The target was a DUF2442 domain-containing protein from Bacteroidota.

Target sequence: MGENTRAKDKGEKRKNHQKNVNLQVVTAKWIEGYKIQIGFNDVSQQLVDFGPYLATHSHPYIDPYKELDQFKTFHIDRGNLVWGEDWDMIFPTWKLHRGYL

Starting antibody Fv, with each chain numbered sequentially: VH: EVQLVQSGAEVKKPGASVKVSCKASGYTSRSPILYWVRQAPGQGLEWIGEIIIYDGDTNFNEKFKSRATLTVDTSTSTAYLELSSLRSEDTAVYYCARGPRLHYWGQGTLVTVSS VL: DIQMTQSPSSLSASVGDRVTITCKASQNVNKYLAWFQQKPGKAPKGLIYSANKLQSGVPSRFSGSGSGTDFTLTISSLQPEDFATYYCQQEGNLPFTFGQGTKVEIK

Backbone model:
Amino acid sequence: MGENTRAKDKGEKRKNHQKNVNLQVVTAKWIEGYKIQIGFNDVSQQLVDFGPYLATHSHPYIDPYKELDQFKTFHIDRGNLVWGEDWDMIFPTWKLHRGYL
Amino acid sequence: EVQLVQSGAEVKKPGASVKVSCKASGYTSRSPILYWVRQAPGQGLEWIGEIIIYDGDTNFNEKFKSRATLTVDTSTSTAYLELSSLRSEDTAVYYCARGPRLHYWGQGTLVTVSS
Amino acid sequence: DIQMTQSPSSLSASVGDRVTITCKASQNVNKYLAWFQQKPGKAPKGLIYSANKLQSGVPSRFSGSGSGTDFTLTISSLQPEDFATYYCQQEGNLPFTFGQGTKVEIK
């Protein structure tokens, strides 16, 4: 589900014309640490730092990916940024799109 | 292999709510997304929404967003779909599913809404 | 919502036949298309994901092809256990939607 964060447009603003397009991750590149540069099907880009989330959350599904070598094994599957063949760890595309988890 | 066991059939009146449970058992792969799909009698399948079990994040079919609540109790490995303001059109078999996409399915829960 | 239209709605076939079912999306869904099999009184079972990738444990006689708006499920040599209803599903747009189903019956 897409969200409206804008306060700016101040513009401008609003919006009932939003299409029901499923936001999709189309590119992802590890940059450094727990930061990944992510491109979306709306042509936007975000540098997302997963470090704060991983430092403050603990679960058997996500904990292995706190090791950097394991973190770097992410891939794109069906428009989602995922870790593991069974999608052990995944984040909603709208959170990635806003730039923070 | 994942086993998804759902709660039993329910009969409800219009305006009521229903809460369907889905419990994972047996050894499972790590697949944190639990999906909910329904099938009205003689009809095809309809996606309701999904929930990420380790943090509770959800994604809904907009059609259901105002009336559906998805939750997870991690201590019991049980997920729940609650659908409120029931109408006769909500009569359907409700399925939970998981895996990368809808690979493993529960047995279904028939919810009948009748006056 | 993206409409998913399957053809045919039903078909009759004999064991050993090659069966082809098509699925057309009303808008481009890239390769975000899955196929499911459902027998009466049972939950659906996943067969194909990402248009052409076989789910674990699914016999190789099932295959999928296509991208964009036109997709095909093929059963190369129909077996007795393949008589069922088949559904396609797209994940290219919200909400995720299914085709109306194709019933494959024994001739």
């Amino acid at each position: 589900m897409g969200e409206n964060t804008r306060a700016k447009d101040k513009g401008e603003k609003r919006k009932n014309h939003q299409k029901n397009v499923n936001l999709q991750v189309v590119t992802a590149k590890w940059i450094e640490g727990y930061k990944i540069q992510i491109g979306f099907n709306d042509v936007s880009q975000q540098l997302v730092d997963f470090g704060p989330y991983l430092a403050t959350h603990s679960h058997p599904y996500i904990d292995p990916y706190k090791e950097l070598d394991q973190f770097k094994t992410f891939h794109i599957d069906r428009g989602n940024l995922v870790w593991g063949e069974d999608w052990d760890m995944i984040f909603p595309t709208w959170k990635l799109h806003r730039g923070y988890l | 292999e994942v086993q998804l066991v759902q709660s039993g059939a329910e009969v409800k009146k219009p305006g009521a709510s229903v809460k369907v449970s889905c419990k994972a058992s047996g050894y499972t792969s790590r697949s944190p997304i639990l999906y909910w799909v329904r099938q009205a009698p003689g009809q095809g399948l309809e996606w309701i929404g999904e929930i990420i079990i380790y943090d509770g994040d959800t994604n809904f079919n907009e059609k259901f967003k105002s009336r559906a609540t998805l939750t997870v109790d991690t201590s019991t490995s049980t997920a729940y779909l609650e659908l409120s303001s029931l109408r006769s059109e909500d009569t359907a078999v409700y399925y939970c599913a998981r895996g990368p996409r809808l690979h493993y399915w529960g047995q279904g829960t028939l919810v009948t809404v009748s006056s | 919502d993206i409409q998913m239209t399957q053809s045919p709605s039903s078909l009759s076939a004999s064991v050993g036949d090659r069966v082809t079912i098509t699925c057309k999306a009303s808008q481009n869904v890239n390769k975000y298309l899955a196929w499911f099999q459902q027998k009466p009184g049972k939950a659906p079972k996943g067969l194909i994901y990402s248009a052409n990738k076989l789910q674990s444990g699914v016999p190789s006689r099932f295959s999928g092809s296509g991208s964009g708006t036109d997709f095909t499920l093929t059963i190369s040599s129909l077996q007795p256990e393949d008589f069922a209803t088949y559904y396609c599903q797209q994940e290219g747009n919200l909400p995720f939607t299914f085709g109306q189903g194709t019933k494959v019956e024994i001739k």

All structures and binding effects described here were predicted by computation, not measured.

## Round 1

Heavy Leu102Met replaced a CDR-H3 leucine that had no lasting contact with the target. The predicted effect on binding was neutral, and the starting design remained the template. The pose shifted, but methionine found no steady partner either, which probably explained the indifference.

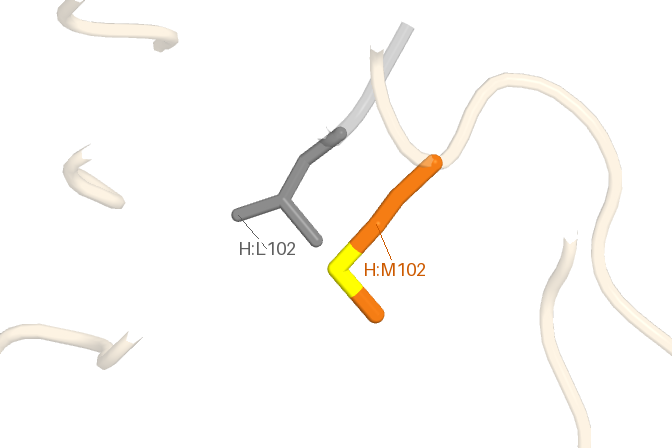
Heavy Leu102Met, with the old side chain gray and the new one orange; target residues, blue in the close-ups, are too distant to appear here. Each close-up shows one of several predicted models, with close polar atoms joined by dashes; the description keeps to bonds found in a majority of the models.

## Round 2

The swaps were heavy Ile53Lys + Asp57Arg + light Tyr32Phe + Glu91Arg. Heavy Ile53 had rested against target Tyr61, and heavy Asp57 against target Pro92, with a salt bridge to target Lys95. Light Tyr32 had contacted target Gln24 and Arg78, while the light Glu91 backbone hydrogen-bonded to target Asn22.

The modelled variant appeared to be a weaker binder and was dropped. It could not be placed reliably. Added positive charge near target Lys95 and Arg78 was a plausible cause, though no swap was isolated.

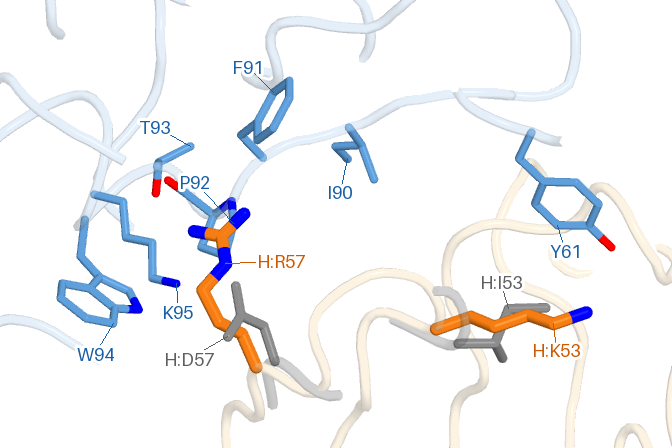
Heavy Asp57Arg and Ile53Lys, overlaid on the earlier pose, with target Tyr61, Pro92 and Lys95.

## Round 3

Heavy Tyr35Phe + light Gly92Asp changed a tyrosine that grazed target Trp87 and a glycine whose backbone hydrogen-bonded to target Gln24. With both in place, predicted binding was weaker, so the template stayed. No dependable pose emerged. The loop may have needed glycine's flexibility, but the missing tyrosine hydroxyl could also have mattered.

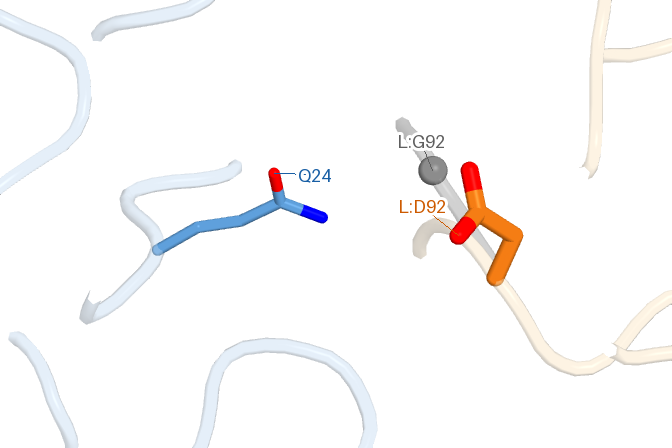
Light Gly92Asp beside target Gln24.

## Round 4

This round combined heavy Pro32Ser + light Asn93Ser. The CDR-H1 proline had lain against target Tyr61, Trp87 and Asp88, while the CDR-L3 asparagine only brushed target Asn20, Val21 and Asn22. The computed verdict was strongly stabilizing for binding, and the variant became the template.

In a shifted pose, heavy Ser32 hydrogen-bonded backbone to backbone with target Trp87 and also bonded to the target Asp88 backbone. Light Ser93 hydrogen-bonded to target Asn22 and the Val21 backbone, and heavy Arg101 gained a salt bridge to target Asp86. Serine offers a backbone NH and a hydroxyl that proline lacks, which probably suited this target loop, although either swap could have contributed.

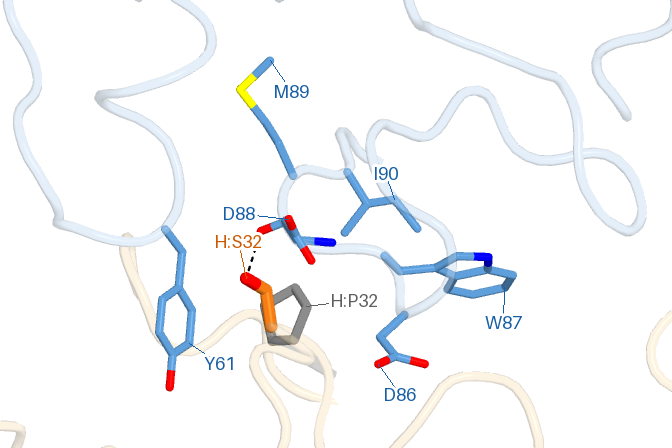
Heavy Pro32Ser with target Tyr61, Trp87 and Asp88.

## Round 5

Heavy His103Arg altered a CDR-H3 residue with no persistent target contact. The variant was expected to bind more tightly and was adopted as the template.

Arginine made no steady contact either. As the pose moved, heavy Arg101 settled against target Trp87 but lost its salt bridge to target Asp86, and light Tyr49 met target Arg78. These exchanges did not clearly explain the gain, which may have come indirectly through loop positioning.

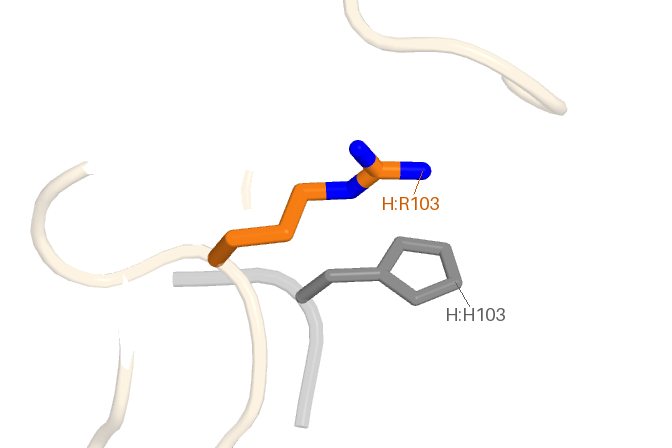
Heavy His103Arg, with no target residue near enough to draw.

## Round 6

Heavy Ser32Pro restored proline where serine had been hydrogen-bonding to the target Trp87 backbone. The prediction for binding was strongly unfavorable, and serine was kept.

Proline again leaned on target Tyr61, Trp87 and Asp88, but the hydrogen bonding vanished, and heavy Arg101 sat near the like-charged target Arg78. This lone reversal suggested that heavy Ser32 supplied much of the gain in round 4, and that backbone pairing mattered more here than nonpolar packing.

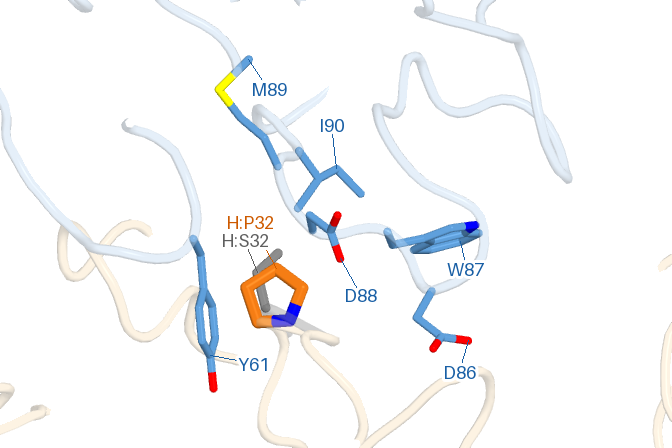
Heavy Ser32Pro with target Tyr61, Trp87 and Asp88.

## Round 7

Heavy Asp55Ser replaced a CDR-H2 aspartate hydrogen-bonded to target Tyr53. In the modelled complex it seemed no different as a binder, and the template was unchanged.

The shorter serine scarcely reached target Tyr53. The pose shifted, and light Glu91 gained a salt bridge to target Arg78 while light Tyr49 lost touch with that residue. The original hydrogen bond was apparently dispensable, or its loss was offset.

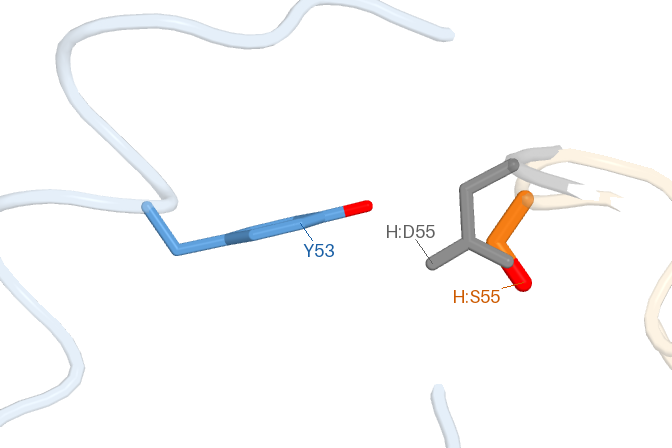
Heavy Asp55Ser beside target Tyr53.

## Round 8

Next came heavy Asp55Val + Arg98Ile + light Asn28Asp + Gly92Asn. Heavy Asp55 and Arg98 had hydrogen-bonded to target Tyr53 and Tyr61, respectively. Light Asn28 had no steady partner, and light Gly92 skimmed target Val21, Asn22 and Gln24. With these swaps, predicted binding was far weaker, and none was retained.

Light Asn92 hydrogen-bonded to target Gln24, but heavy Val55 only grazed target Tyr53, and neither heavy Ile98 nor light Asp28 engaged the target. Since heavy Asp55 had been replaceable, losing heavy Arg98 or light Gly92 seemed the likelier cause.

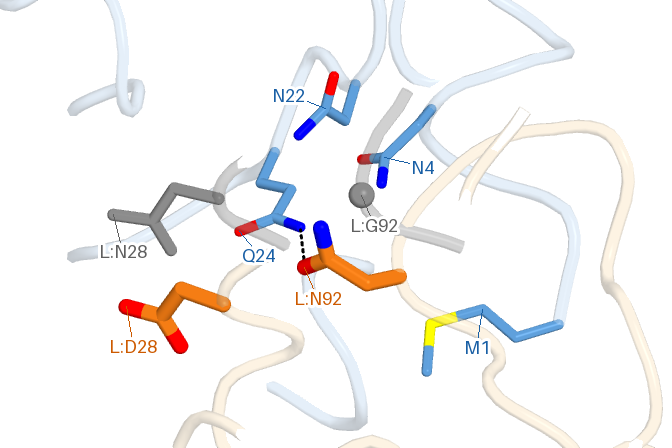
Light Gly92Asn and Asn28Asp with target Met1, Asn4, Asn22 and Gln24.

## Round 9

The swaps were heavy Arg30Gln + Arg98Leu + Arg101Leu + light Tyr49Phe. Heavy Arg30 had salt-bridged target Asp88 and hydrogen-bonded to the backbone of target Pro60 and Tyr61. Heavy Arg98 had bonded to target Tyr61, heavy Arg101 had engaged target Arg78 and Trp87, and the light framework's Tyr49 had touched target Arg78.

The change was predicted to be strongly destabilizing for binding and was discarded. Every replacement made only glancing contact or none. Removing long, positively charged hydrogen-bond donors near the target's acidic Glu85–Asp88 stretch probably hurt, though their individual shares were unknown.

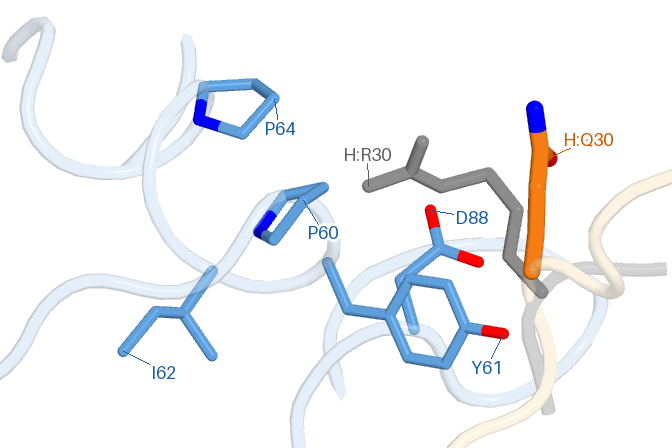
Heavy Arg30Gln with target Pro60, Tyr61 and Asp88.

## Round 10

Heavy Ser31His enlarged a CDR-H1 residue that hydrogen-bonded to the target Asp86 backbone. The variant was expected to bind much more weakly, so the template stood.

Histidine made backbone-to-backbone contact with target Asp86 and lay against target Asp86 and Trp87. However, the pose shifted: heavy Pro100 and Arg101 left target Trp87, and heavy Arg98 lost its bond to target Tyr61. The bulky ring seemed to gain local contact at the expense of CDR-H3.

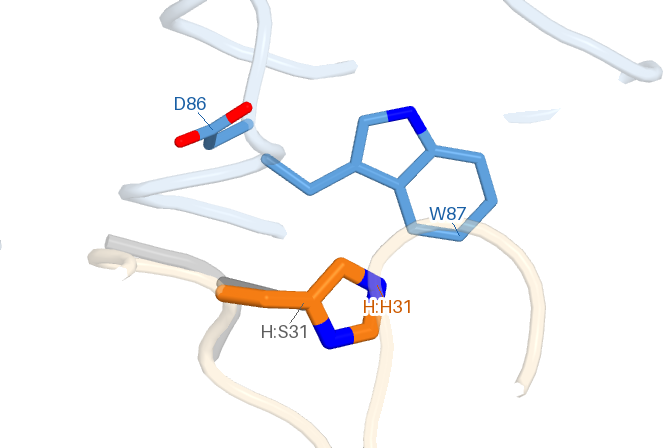
Heavy Ser31His with target Asp86 and Trp87.

## Round 11

This variant carried heavy Tyr54Leu + Arg98Ser + Arg101Lys + light Ser93Lys. Heavy Tyr54 had nestled against target His59, Ile62 and Met89 and hydrogen-bonded to the target Ile90 backbone. The heavy arginines had the partners noted in round 9, and light Ser93 lightly touched target Val21 and Asn22.

The computed effect on binding was highly unfavorable, and the variant was set aside. No trustworthy pose was found. Leucine lacks tyrosine's ring and hydroxyl, a plausible cost, but the other swaps could equally have been responsible.

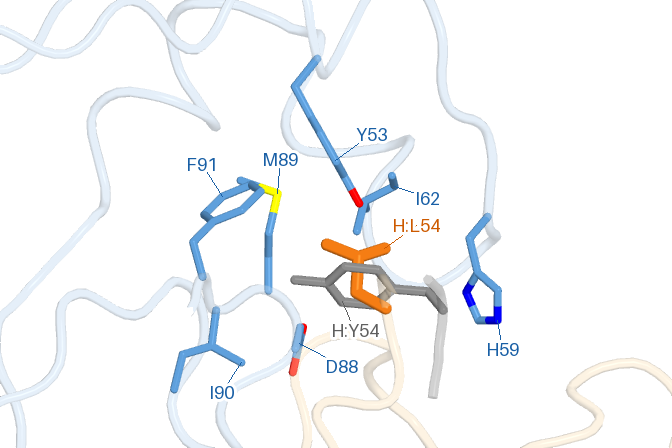
Heavy Tyr54Leu, overlaid on the earlier pose, with target His59, Ile62, Met89 and Ile90.

## Round 12

The swaps were heavy Asp55Ser + Leu102Met + light Glu91Asp + Ser93Gly. Heavy Asp55 had bonded to target Tyr53, and heavy Leu102 had no steady partner. Light Glu91 had only brushed target Arg78, as light Ser93 had target Val21 and Asn22. The modelled variant looked like a stronger binder and became the template.

In a shifted pose, light Asp91 sat against target Arg78 and formed a salt bridge, while the heavy Pro100 backbone gained a hydrogen bond to the same residue. The other new residues made little or no contact. Both heavy swaps had been neutral alone, which pointed tentatively to the light pair, perhaps through a better-placed carboxylate.

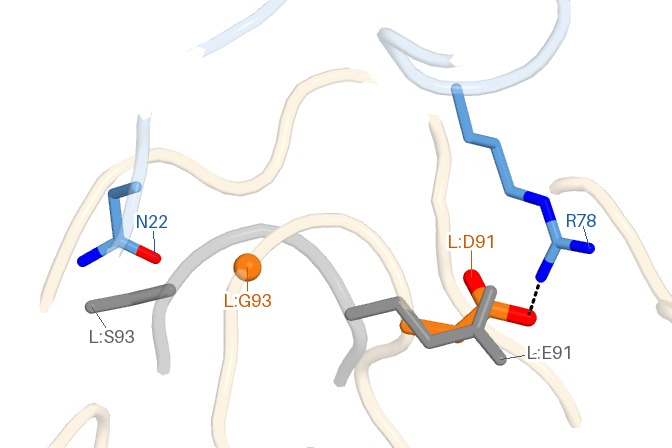
Light Glu91Asp and Ser93Gly, with the old binder overlaid on the new pose, beside target Arg78 and Asn22.

## Round 13

Heavy Ser32Asp + light Gly92Arg changed the serine bonded to the backbone of target Trp87 and Asp88, and the glycine whose backbone bonded to target Gln24. With the pair in place, predicted binding was far weaker, and the template was kept.

The complex could not be modelled with confidence. Aspartate may have been repelled by target Asp86 and Asp88, or arginine may have crowded CDR-L3.

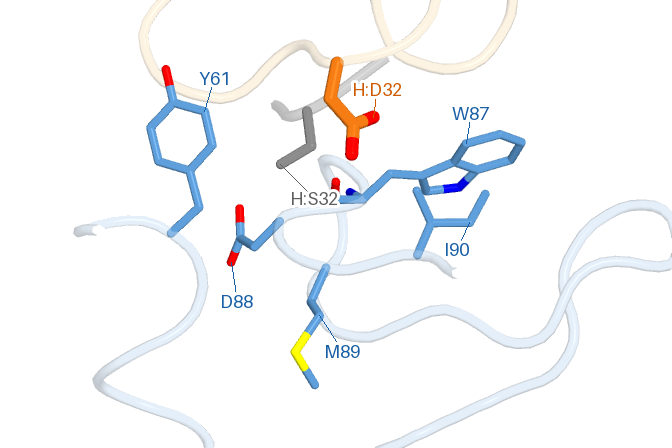
Heavy Ser32Asp with target Tyr61, Trp87 and Asp88.

## Round 14

Heavy Ser29Ala + Asp57Gly replaced a serine whose backbone hydrogen-bonded to target Tyr61, and the aspartate that touched target Pro92 and salt-bridged target Lys95. The predicted verdict was severely destabilizing for binding, and neither swap was carried forward.

The pose moved, leaving heavy Ala29 and Gly57 in only faint contact with target Tyr61 and Pro92, respectively. The lost salt bridge was a likely contributor, but was not tested alone here.

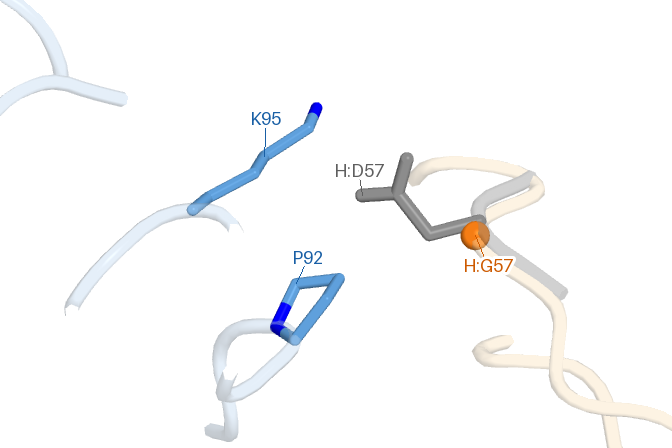
Heavy Asp57Gly with target Pro92 and Lys95.

## Round 15

Heavy Asp57Phe put an aromatic ring in place of the aspartate contacting target Pro92 and Lys95. The variant was expected to bind far less tightly and was not kept.

Phenylalanine lay against both residues but could not form the salt bridge. As the pose shifted, heavy Arg30 and Ser31 also lost their hydrogen bonds to the target backbone. Together with the arginine and glycine variants, this suggested that the position needed a negative charge.

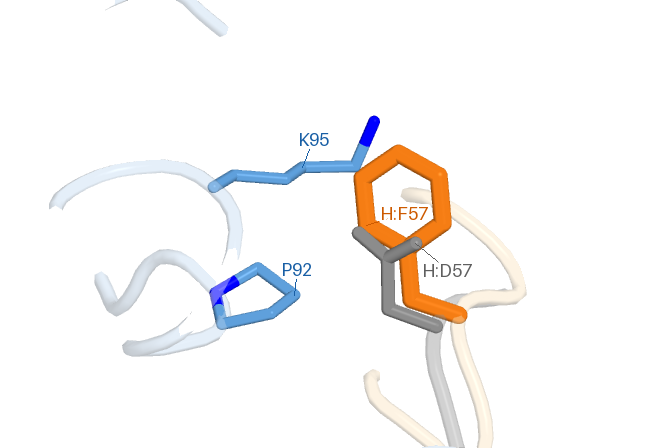
Heavy Asp57Phe with target Pro92 and Lys95.

## The final design

The best design came from round 12 and was predicted to bind far better than the start, with a confidently modelled interface. It carried heavy Pro32Ser + Asp55Ser + Leu102Met + His103Arg + light Glu91Asp + Asn93Gly.

Final sequence: VH: EVQLVQSGAEVKKPGASVKVSCKASGYTSRSSILYWVRQAPGQGLEWIGEIIIYSGDTNFNEKFKSRATLTVDTSTSTAYLELSSLRSEDTAVYYCARGPRMRYWGQGTLVTVSS VL: DIQMTQSPSSLSASVGDRVTITCKASQNVNKYLAWFQQKPGKAPKGLIYSANKLQSGVPSRFSGSGSGTDFTLTISSLQPEDFATYYCQQDGGLPFTFGQGTKVEIK

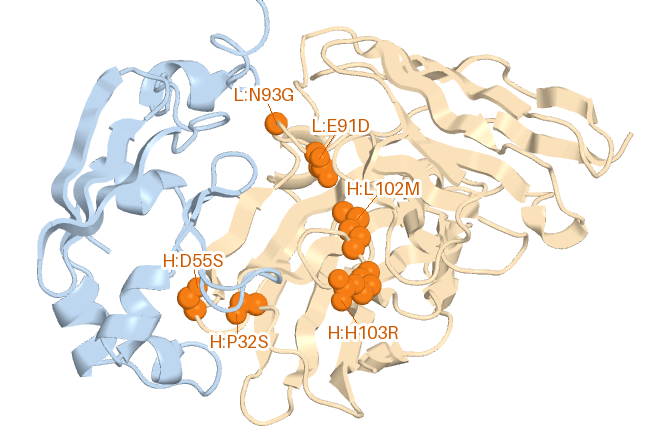
The whole final complex, with the target pale blue, the binder pale orange and side chains that differ from the start as orange spheres.

## What the predictions favored

The predictions favored small polar residues against the target's Asp86–Asp88 backbone, with serine at heavy 31 and 32. They also favored complementary charges: heavy Asp57 at target Lys95, light Asp91 at target Arg78, and heavy Arg30 and Arg101 at target Asp88 and Asp86. Of these, only heavy Asp57 was swapped alone. Heavy Arg103 helped without steady contact.

Heavy Ile33 and Pro100 supplied nonpolar packing on target Trp87, as heavy Ile52 did on target Ile90 and Pro92. Heavy Tyr54 provided an aromatic ring against target His59, Ile62 and Met89. It was worth preserving, as were heavy Arg98 at target Tyr61 and light Gly92 at target Gln24, although all were changed only in combinations.

Heavy 55 tolerated serine, and heavy 102 tolerated methionine. The predictions argued against proline at heavy 32, bulk at heavy 31, stripping the interface arginines together, and trading the heavy Asp57 salt bridge for hydrophobic contact.